Reshaping a minibinder against a flavodoxin-like protein

The target is a flavodoxin-like domain-containing protein from Caldimicrobium sp., possibly just one domain of it.

Target sequence: MQKAEVFYFSYTGTCRKIAKFLSKELNLPLKEIISLSLPYLVWLTLSFIPSLGIPAKTSIPETKNLILVFPKWTFNCPPITYFYMICKRRKIKLKKILLIISYGGFREAPYAEGYAKKFKEFADEVDVFLIKRKSTEEKLPLLKEWIRKHLEA

The starting design is a helical minibinder of 71 residues.

Starting sequence: QLSAEEREEAVRHQASEDLQIGLDPDYMGVSPDVAEEIVDALAAHPFFKDDDDFQLIIRVAREVIEERRRR

Modelled complex:
Amino acid sequence: MQKAEVFYFSYTGTCRKIAKFLSKELNLPLKEIISLSLPYLVWLTLSFIPSLGIPAKTSIPETKNLILVFPKWTFNCPPITYFYMICKRRKIKLKKILLIISYGGFREAPYAEGYAKKFKEFADEVDVFLIKRKSTEEKLPLLKEWIRKHLEA
Amino acid sequence: QLSAEEREEAVRHQASEDLQIGLDPDYMGVSPDVAEEIVDALAAHPFFKDDDDFQLIIRVAREVIEERRRR
């Protein structure tokens, strides 16, 4: 399997659980994107602003393949949009990025397509795995094998 | 593909979950009064006025806020 890094943003812990599982099972480095400590409703309000990035503490990818785990909020996840902006500003070039998006119930496809377009600006390949929050535990084995297939040497 | 009824239920579930988290002290939840001010400000915004999903989100949010006040 090709070398990769797992980056994640998580507010309620679901994405952290997913990212930790992938890091352990695939033996990959794990790095957190750490947002400002704001009330959840403040983040949800800000998520109505498309393409808004809000500064977060994050490392920079050091490998050519990136696994990025984050939640679907209404229209935007500002810490992830910020991460995209930093990668673009630092002129990061990726071979593959795998977007793992945890969602609750609606408009997940357009949300994923929007982030796929953003990351395609500096990645050769972008693929998305949408994981419904209530089915997370059930889907983890499928997600693991999906990643192995996409990162075959 | 979701039916219209399934889509409405999905929107209701997401909105309810988001508001329950937003009012939960374990996640720096705000008071029902503060939550209502935020919801009212969003509801007044003209960009989403004709969006059926947004209107349902606002309605559910108000229901959750009122339920929390009764606790």
């Amino acid at each position: 399997m090709q070398k990769a890094e797992v980056f994640y943003f998580s507010y309620t812990g679901t994405c952290r659980k997913i990212a930790k599982f992938l890091s352990k099972e695939l033996n990959l480095p794990l790095k957190e994107i750490i947002s400002l400590s704001l009330p959840y409703l403040v983040w949800l309000t800000l998520s109505f602003i498309p393409s808004l990035g809000i500064p977060a503490k994050t490392s920079i990818p050091e490998t050519k393949n990136l696994i990025l785990v984050f939640p679907k909020w209404t229209f935007n996840c500002p810490p992830i949009t910020y991460f995209y902006m930093i990668c673009k500003r630092r002129k990061i070039k990726l071979k593959k990025i795998l977007l793992i998006i945890s969602y609750g119930g609606f408009r997940e496809a357009p949300y994923a397509e929007g982030y796929a377009k953003k990351f395609k600006e500096f990645a050769d390949e972008v693929d998305v795995f949408l994981i419904k929050r209530k089915s997370t535990e059930e889907k983890l084995p499928l997600l693991k094998e999906w990643i192995r297939k996409h990162l075959e040497a | 593909q979701l039916s219209a009824e399934e889509r409405e239920e999905a929107v209701r579930h997401q909105a309810s979950e988001d508001l329950q988290i937003g009012l939960d002290p374990d996640y720096m939840g705000v008071s029902p009064d503060v939550a209502e001010e935020i919801v009212d400000a969003l509801a007044a915004h003209p960009f989403f006025k004709d969006d059926d999903d947004f209107q349902l989100i606002i309605r559910v949010a108000r229901e959750v806020i009122e339920e929390r006040r009764r606790r």

The target's site includes a largely hydrophobic helical face (Y40, L41, L44, T45, F48) and loops bearing Y11, T12, P39, T74, F75, F106, R107 and R133. All structures and changes in binding here are computed predictions, not measurements. Each candidate is made by editing the best design so far, the incumbent, and is compared with it.

1. True or false: Q14Y is predicted to weaken binding. True, it plainly does. In the binder's first helix, Q14 hydrogen-bonds to the backbone of target G104 and G105 and rests against target F106. With tyrosine, the model cannot place the binder reliably. Losing the amide's bonds may be costly in this setting, and the starting design stays.

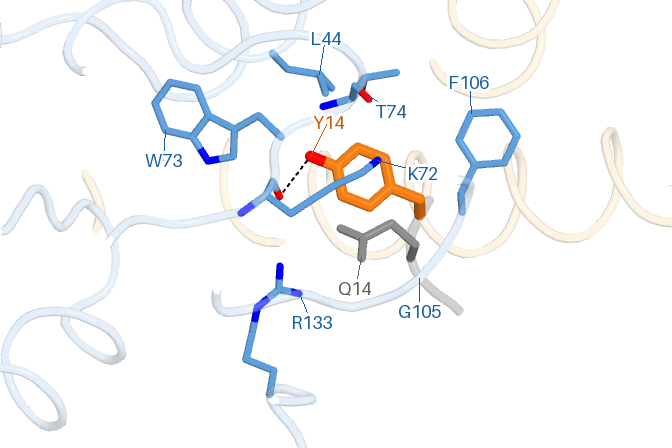
Q14Y near target T74, G105 and F106, with the old side chain gray, the new one orange and target residues blue. In every panel, a dashed line is a polar contact in that particular model; the text follows the consensus of the predictions, so the two can differ.

2. With L19Y and I38Y, is the binder expected to hold onto the target as well as before? Yes, and far better. In the first helix, L19 touches target L41, while Y19 also reaches L44. In the second, I38 only grazes target L41 and T45, while Y38 lies against both and V42. The larger rings probably cover this hydrophobic face more fully, though their separate shares are unknown. Both edits are kept.

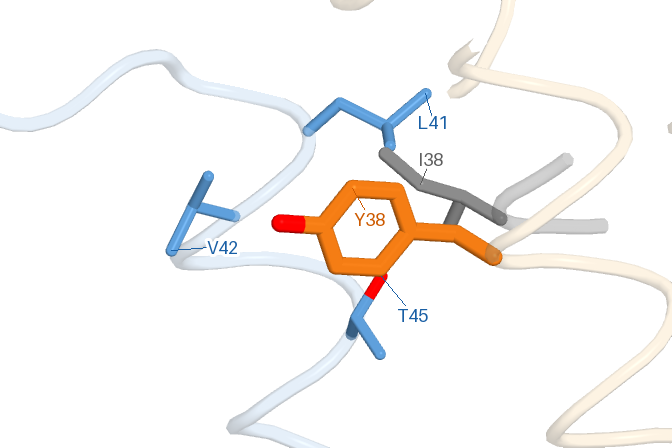
I38Y beside target L41, V42 and T45.

3. How does Q14L compare with the incumbent in predicted affinity? It falls far short. Leucine cannot reproduce Q14's hydrogen bond to the backbone of target G105, and no dependable complex emerges. A purely hydrocarbon side chain seems a poor match for this loop's polar groups, so Q14 stays.

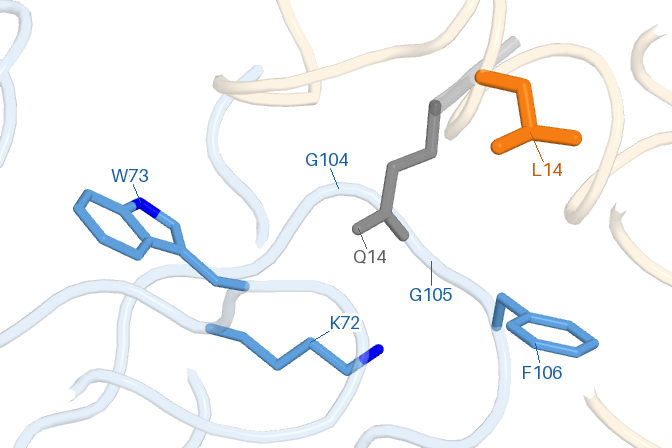
Q14L near target G104, G105 and F106.

4. Would F48G help or hurt the modelled interaction? It plainly helps. The binder's F48, in a loop, sits against target F48 and F75, and glycine gives up those contacts. Elsewhere, binder I57 gains target F48 and binder Y27 gains a backbone hydrogen bond to target Y11, while binder D18 and L42 lose packing with target Y40 and T45, respectively. The binder may settle differently, but these trades do not clearly explain the gain. G48 is kept.

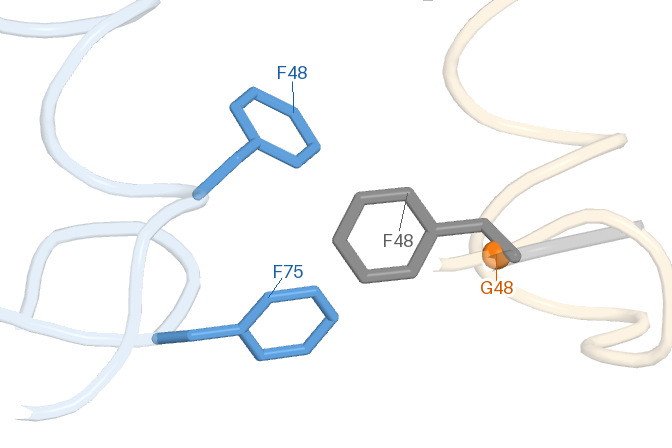
Binder edit F48G beside target F48 and F75.

5. True or false: Y38N, L42I and I57L together weaken predicted binding. True, and greatly, leaving the binder's position uncertain. In the incumbent, Y38 covers target L41, V42 and T45, L42 meets target F48, and third-helix I57 touches target F48 and F106. Small, polar asparagine may leave hydrophobic surface exposed, and the other swaps alter side-chain branching. No single edit can be blamed, and none is kept.

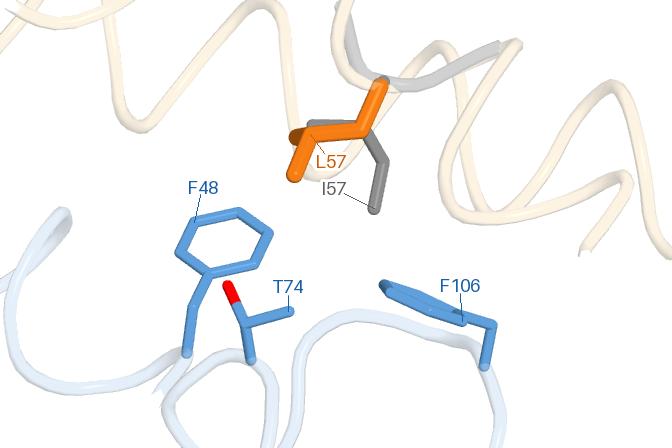
I57L overlaid on the incumbent's pose, near target F48, T74 and F106.

6. Does the V11T variant hold on as well as before in the model? No, far less well. V11, in the binder's first helix, leans on target F106. Threonine has a similar shape but trades a methyl for a hydroxyl, which may be less welcome beside the ring in this design. With no reliable placement for the variant, the cause is uncertain. V11 stays.

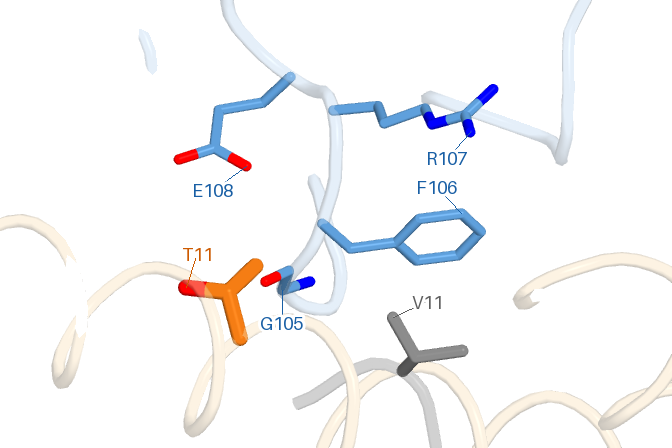
V11T overlaid on the incumbent's pose, near target F106 and R107.

7. How does the candidate with D18Q, I21R and G48Y compare in expected affinity? It plainly outperforms the incumbent. In the first helix, Q18 still touches target L44 but lacks D18's hydrogen bond to target Y40. R21 adds a bond to Y40 while keeping isoleucine's contacts with target T12 and Y40. Where glycine made no lasting contact, Y48 meets target F48 and F75 and hydrogen-bonds to that F48's backbone. Binder L42 regains target T45, while binder Q14 and Y27 lose some contacts. Combining packing with hydrogen bonding may explain the gain, and all three edits carry forward.

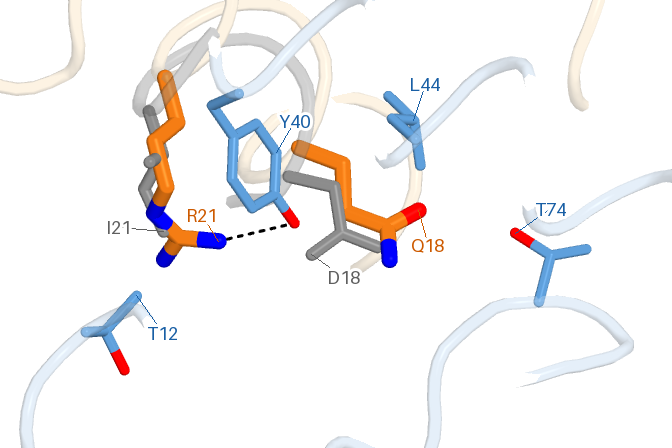
I21R and D18Q near target T12, Y40 and L44.

8. Would Q14Y help or hurt predicted binding in this incumbent? It plainly helps. Tyrosine gives up glutamine's bond to target G105, keeps contact with F106, and rests against target T74, hydrogen-bonding to its side chain and backbone. Binder Q18 also gains a bond to target Y40, and binder V30 and A35 gain contacts with target P39 and L41, respectively. The same edit lost in candidate 1, so the intervening changes presumably let tyrosine find these partners. Y14 is kept.

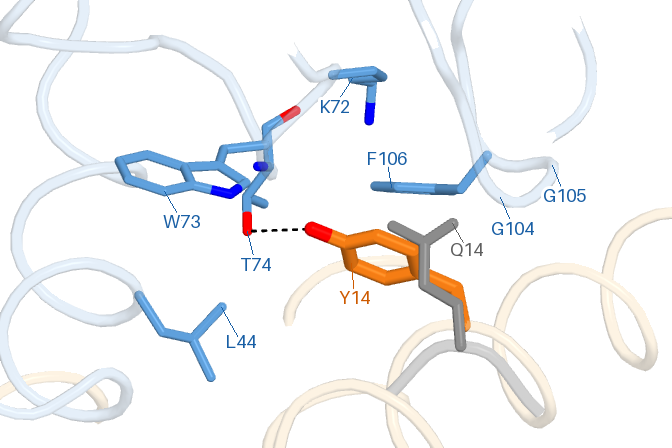
Q14Y beside target T74, G105 and F106.

9. True or false: Q18S, F47A and Y48R make a weaker binder in the model. True, much weaker, with no trustworthy complex. Serine may be too short to replace Q18 against target Y40 and L44, and arginine puts a charge where Y48 meets target F48 and F75. The binder's loop residue F47 only brushed the target. The effects cannot be separated, and all three edits are dropped.

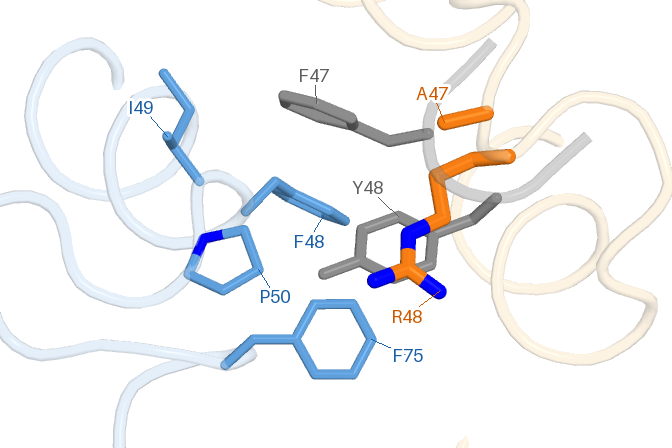
Y48R and F47A overlaid on the incumbent's pose, near target F48, P50 and F75.

10. With V11T, H13N, M28G and H45D, is the binder predicted to hold on as well? Yes, and plainly better. T11 touches target F106 as valine did. Binder positions 13 (first helix) and 45 (a loop) make no lasting contact before or after. In another loop, G28 gives up methionine's packing with target L38 and P39, just skimming the latter. These contacts do not explain the gain. All four edits are kept, and the contrast with candidate 6 suggests that tolerance of T11 depends on the rest of the binder.

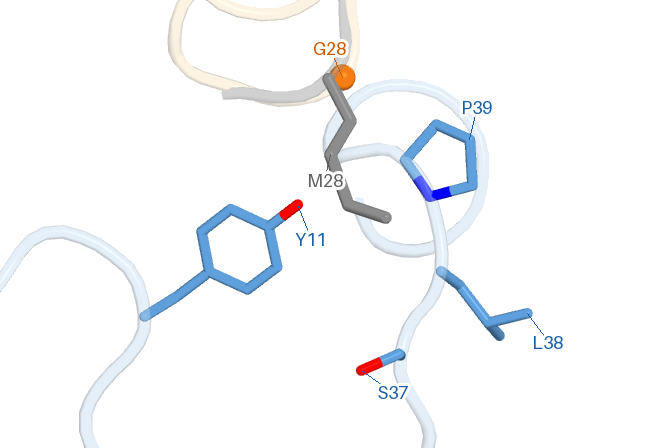
M28G near target S37, L38 and P39.

11. How does the candidate with E17S and D53P compare in predicted affinity? It falls far short, and its placement is unreliable. Binder E17 has no consistent partner in the incumbent, but third-helix D53 lies against target F106 and forms a salt bridge with R107. Proline removes that charge and may disturb the helix, making it the likelier, though unproven, cause. Neither edit is kept.

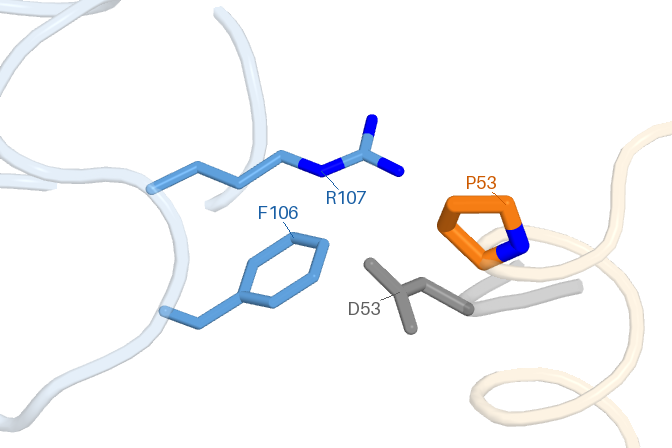
D53P overlaid on the incumbent's pose, near target F106 and R107.

12. Would Q18F help or hurt the computed interaction? It hurts greatly. Phenylalanine still touches target Y40 and L44 but cannot form glutamine's hydrogen bond to Y40. Candidate 7 advanced without that bond, so a bulky, nonpolar ring may also simply fit this spot poorly. Q18 stays.

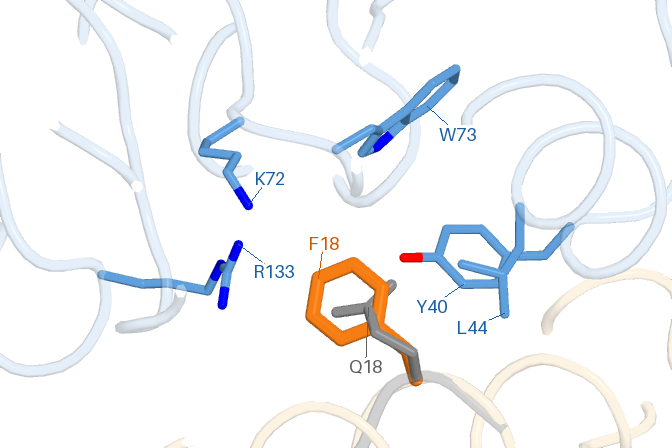
Q18F near target Y40, L44 and W73.

13. True or false: G28V, Y38S and Y48F lower the expected affinity. True, by a wide margin, and the model finds no convincing arrangement. Valine restricts the binder's loop near target P39, serine removes the ring covering target L41 and T45, and phenylalanine lacks the hydroxyl that bonds to target F48's backbone. Any of these could contribute, and all are dropped.

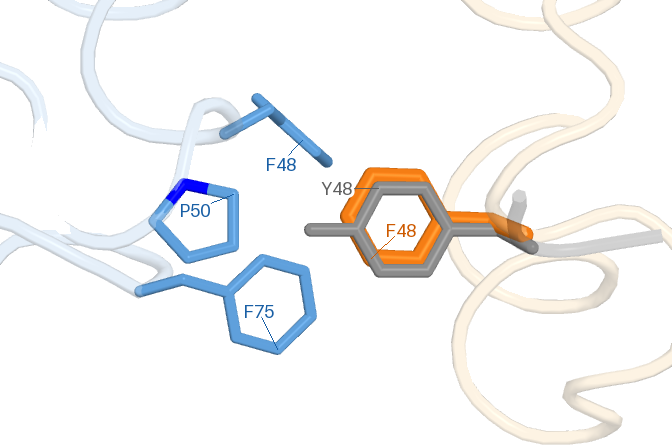
Binder edit Y48F near target F48, P50 and F75.

14. With Q18R and G22K, does the modelled binder hold on as well as before? No, far less well, and it adopts a different pose. R18 leaves target Y40 and L44 for salt bridges with target E113 and D127. Binder G22 had skimmed target Y40 and L41, whereas K22 finds no regular partner. Long, positive side chains may not fit the original site, and the new bridges apparently do not compensate. The incumbent stands.

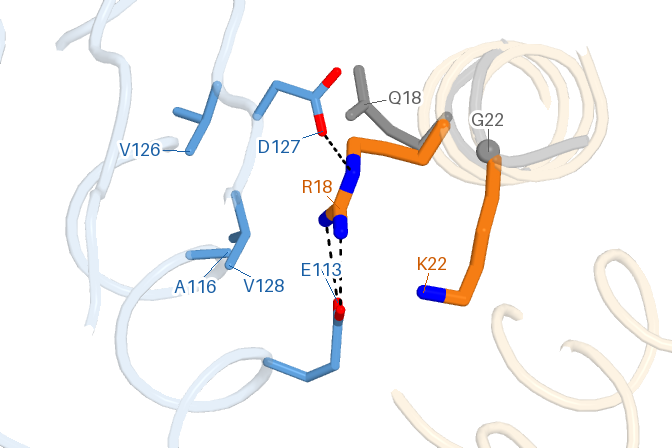
Q18R and G22K near target E113 and D127, with the old binder overlaid on the new pose.

15. How does the candidate with Y19W, L42E and F47M compare in computed affinity? It falls far short, with no credible docking. Tryptophan adds bulk where Y19 meets target L41 and L44, and glutamate brings a charge where L42 meets target T45 and F48. Binder F47 only grazed target P50. Burying the charge seems a likely cost, but it is not tested alone. No edit is kept.

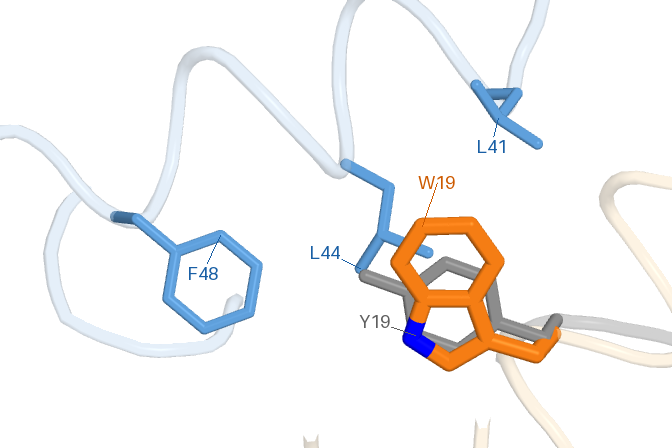
Y19W near target L41, L44 and F48.

16. Would E17K help or hurt the predicted interaction? It plainly hurts. Neither side chain has a lasting target contact, though neighboring binder Q18 loses its packing with target Y40. In the starting design, E17 paired with target R133, so a positive charge may be unwelcome here, but the contacts leave this unsettled. E17 stays.

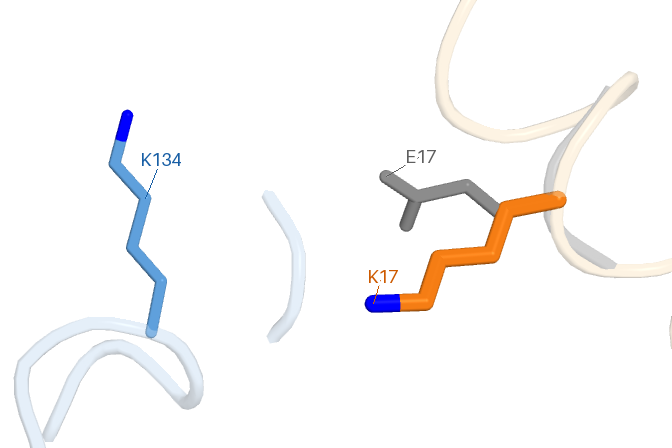
E17K near target K134.

17. True or false: Q18E with F47Y weakens predicted binding. False; it barely shifts. E18, similar in shape to glutamine, keeps the hydrogen bond to target Y40 and the packing with Y40 and L44. Y47 sits more firmly against target P50, while binder R21 loses its contact with target T12 and its bond to Y40. Gains and losses may cancel, and the incumbent stays.

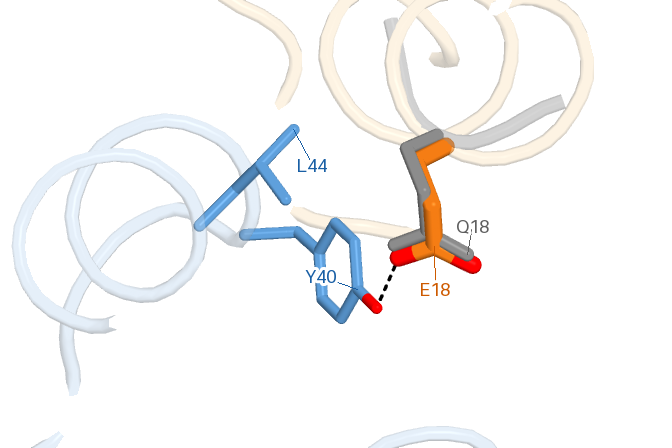
Q18E beside target Y40 and L44.

The best design overall is candidate 10, predicted to bind far better than the start and with a confidently modelled interface. It carries V11T, H13N, Q14Y, D18Q, L19Y, I21R, M28G, I38Y, H45D and F48Y.

Final sequence: QLSAEEREEATRNYASEQYQRGLDPDYGGVSPDVAEEYVDALAADPFYKDDDDFQLIIRVAREVIEERRRR

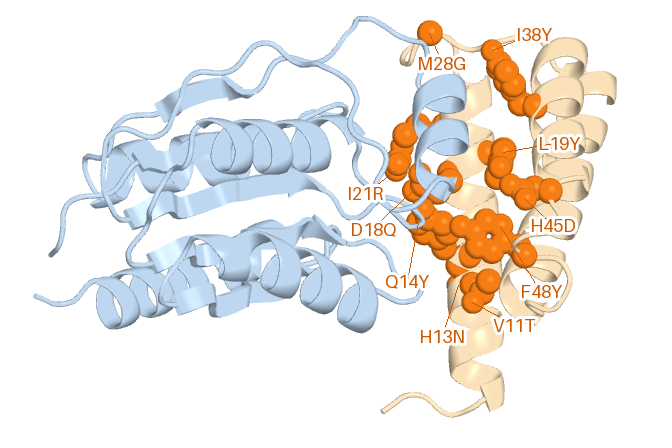
The final complex, with the target pale blue, the binder pale orange and side chains that differ from the start as orange spheres.

For this target, the predictions favor broad coverage of the hydrophobic helix: binder tyrosines at 19 and 38 over target L41, L44 and T45, with binder L42, F54 and I57 around target F48. They also favor side chains that both pack and hydrogen-bond: binder Y14 at target T74, Q18 and R21 at target Y40, and Y48 at target F48 and F75. Glutamate can apparently serve at 18. The best design also keeps binder Y27 against target Y11 and T12, and acidic D51 and D53 paired with target R107.

The predictions disfavor leucine at binder position 14, phenylalanine at 18 and lysine at 17, each tested alone. Small polar residues at 38, a charge at 42, proline at 53 and positive charges at 18 and 22 are suspect, but appear only in combinations. Q14Y and V11T each fare differently as the binder changes, so an edit is best judged in the design that will carry it.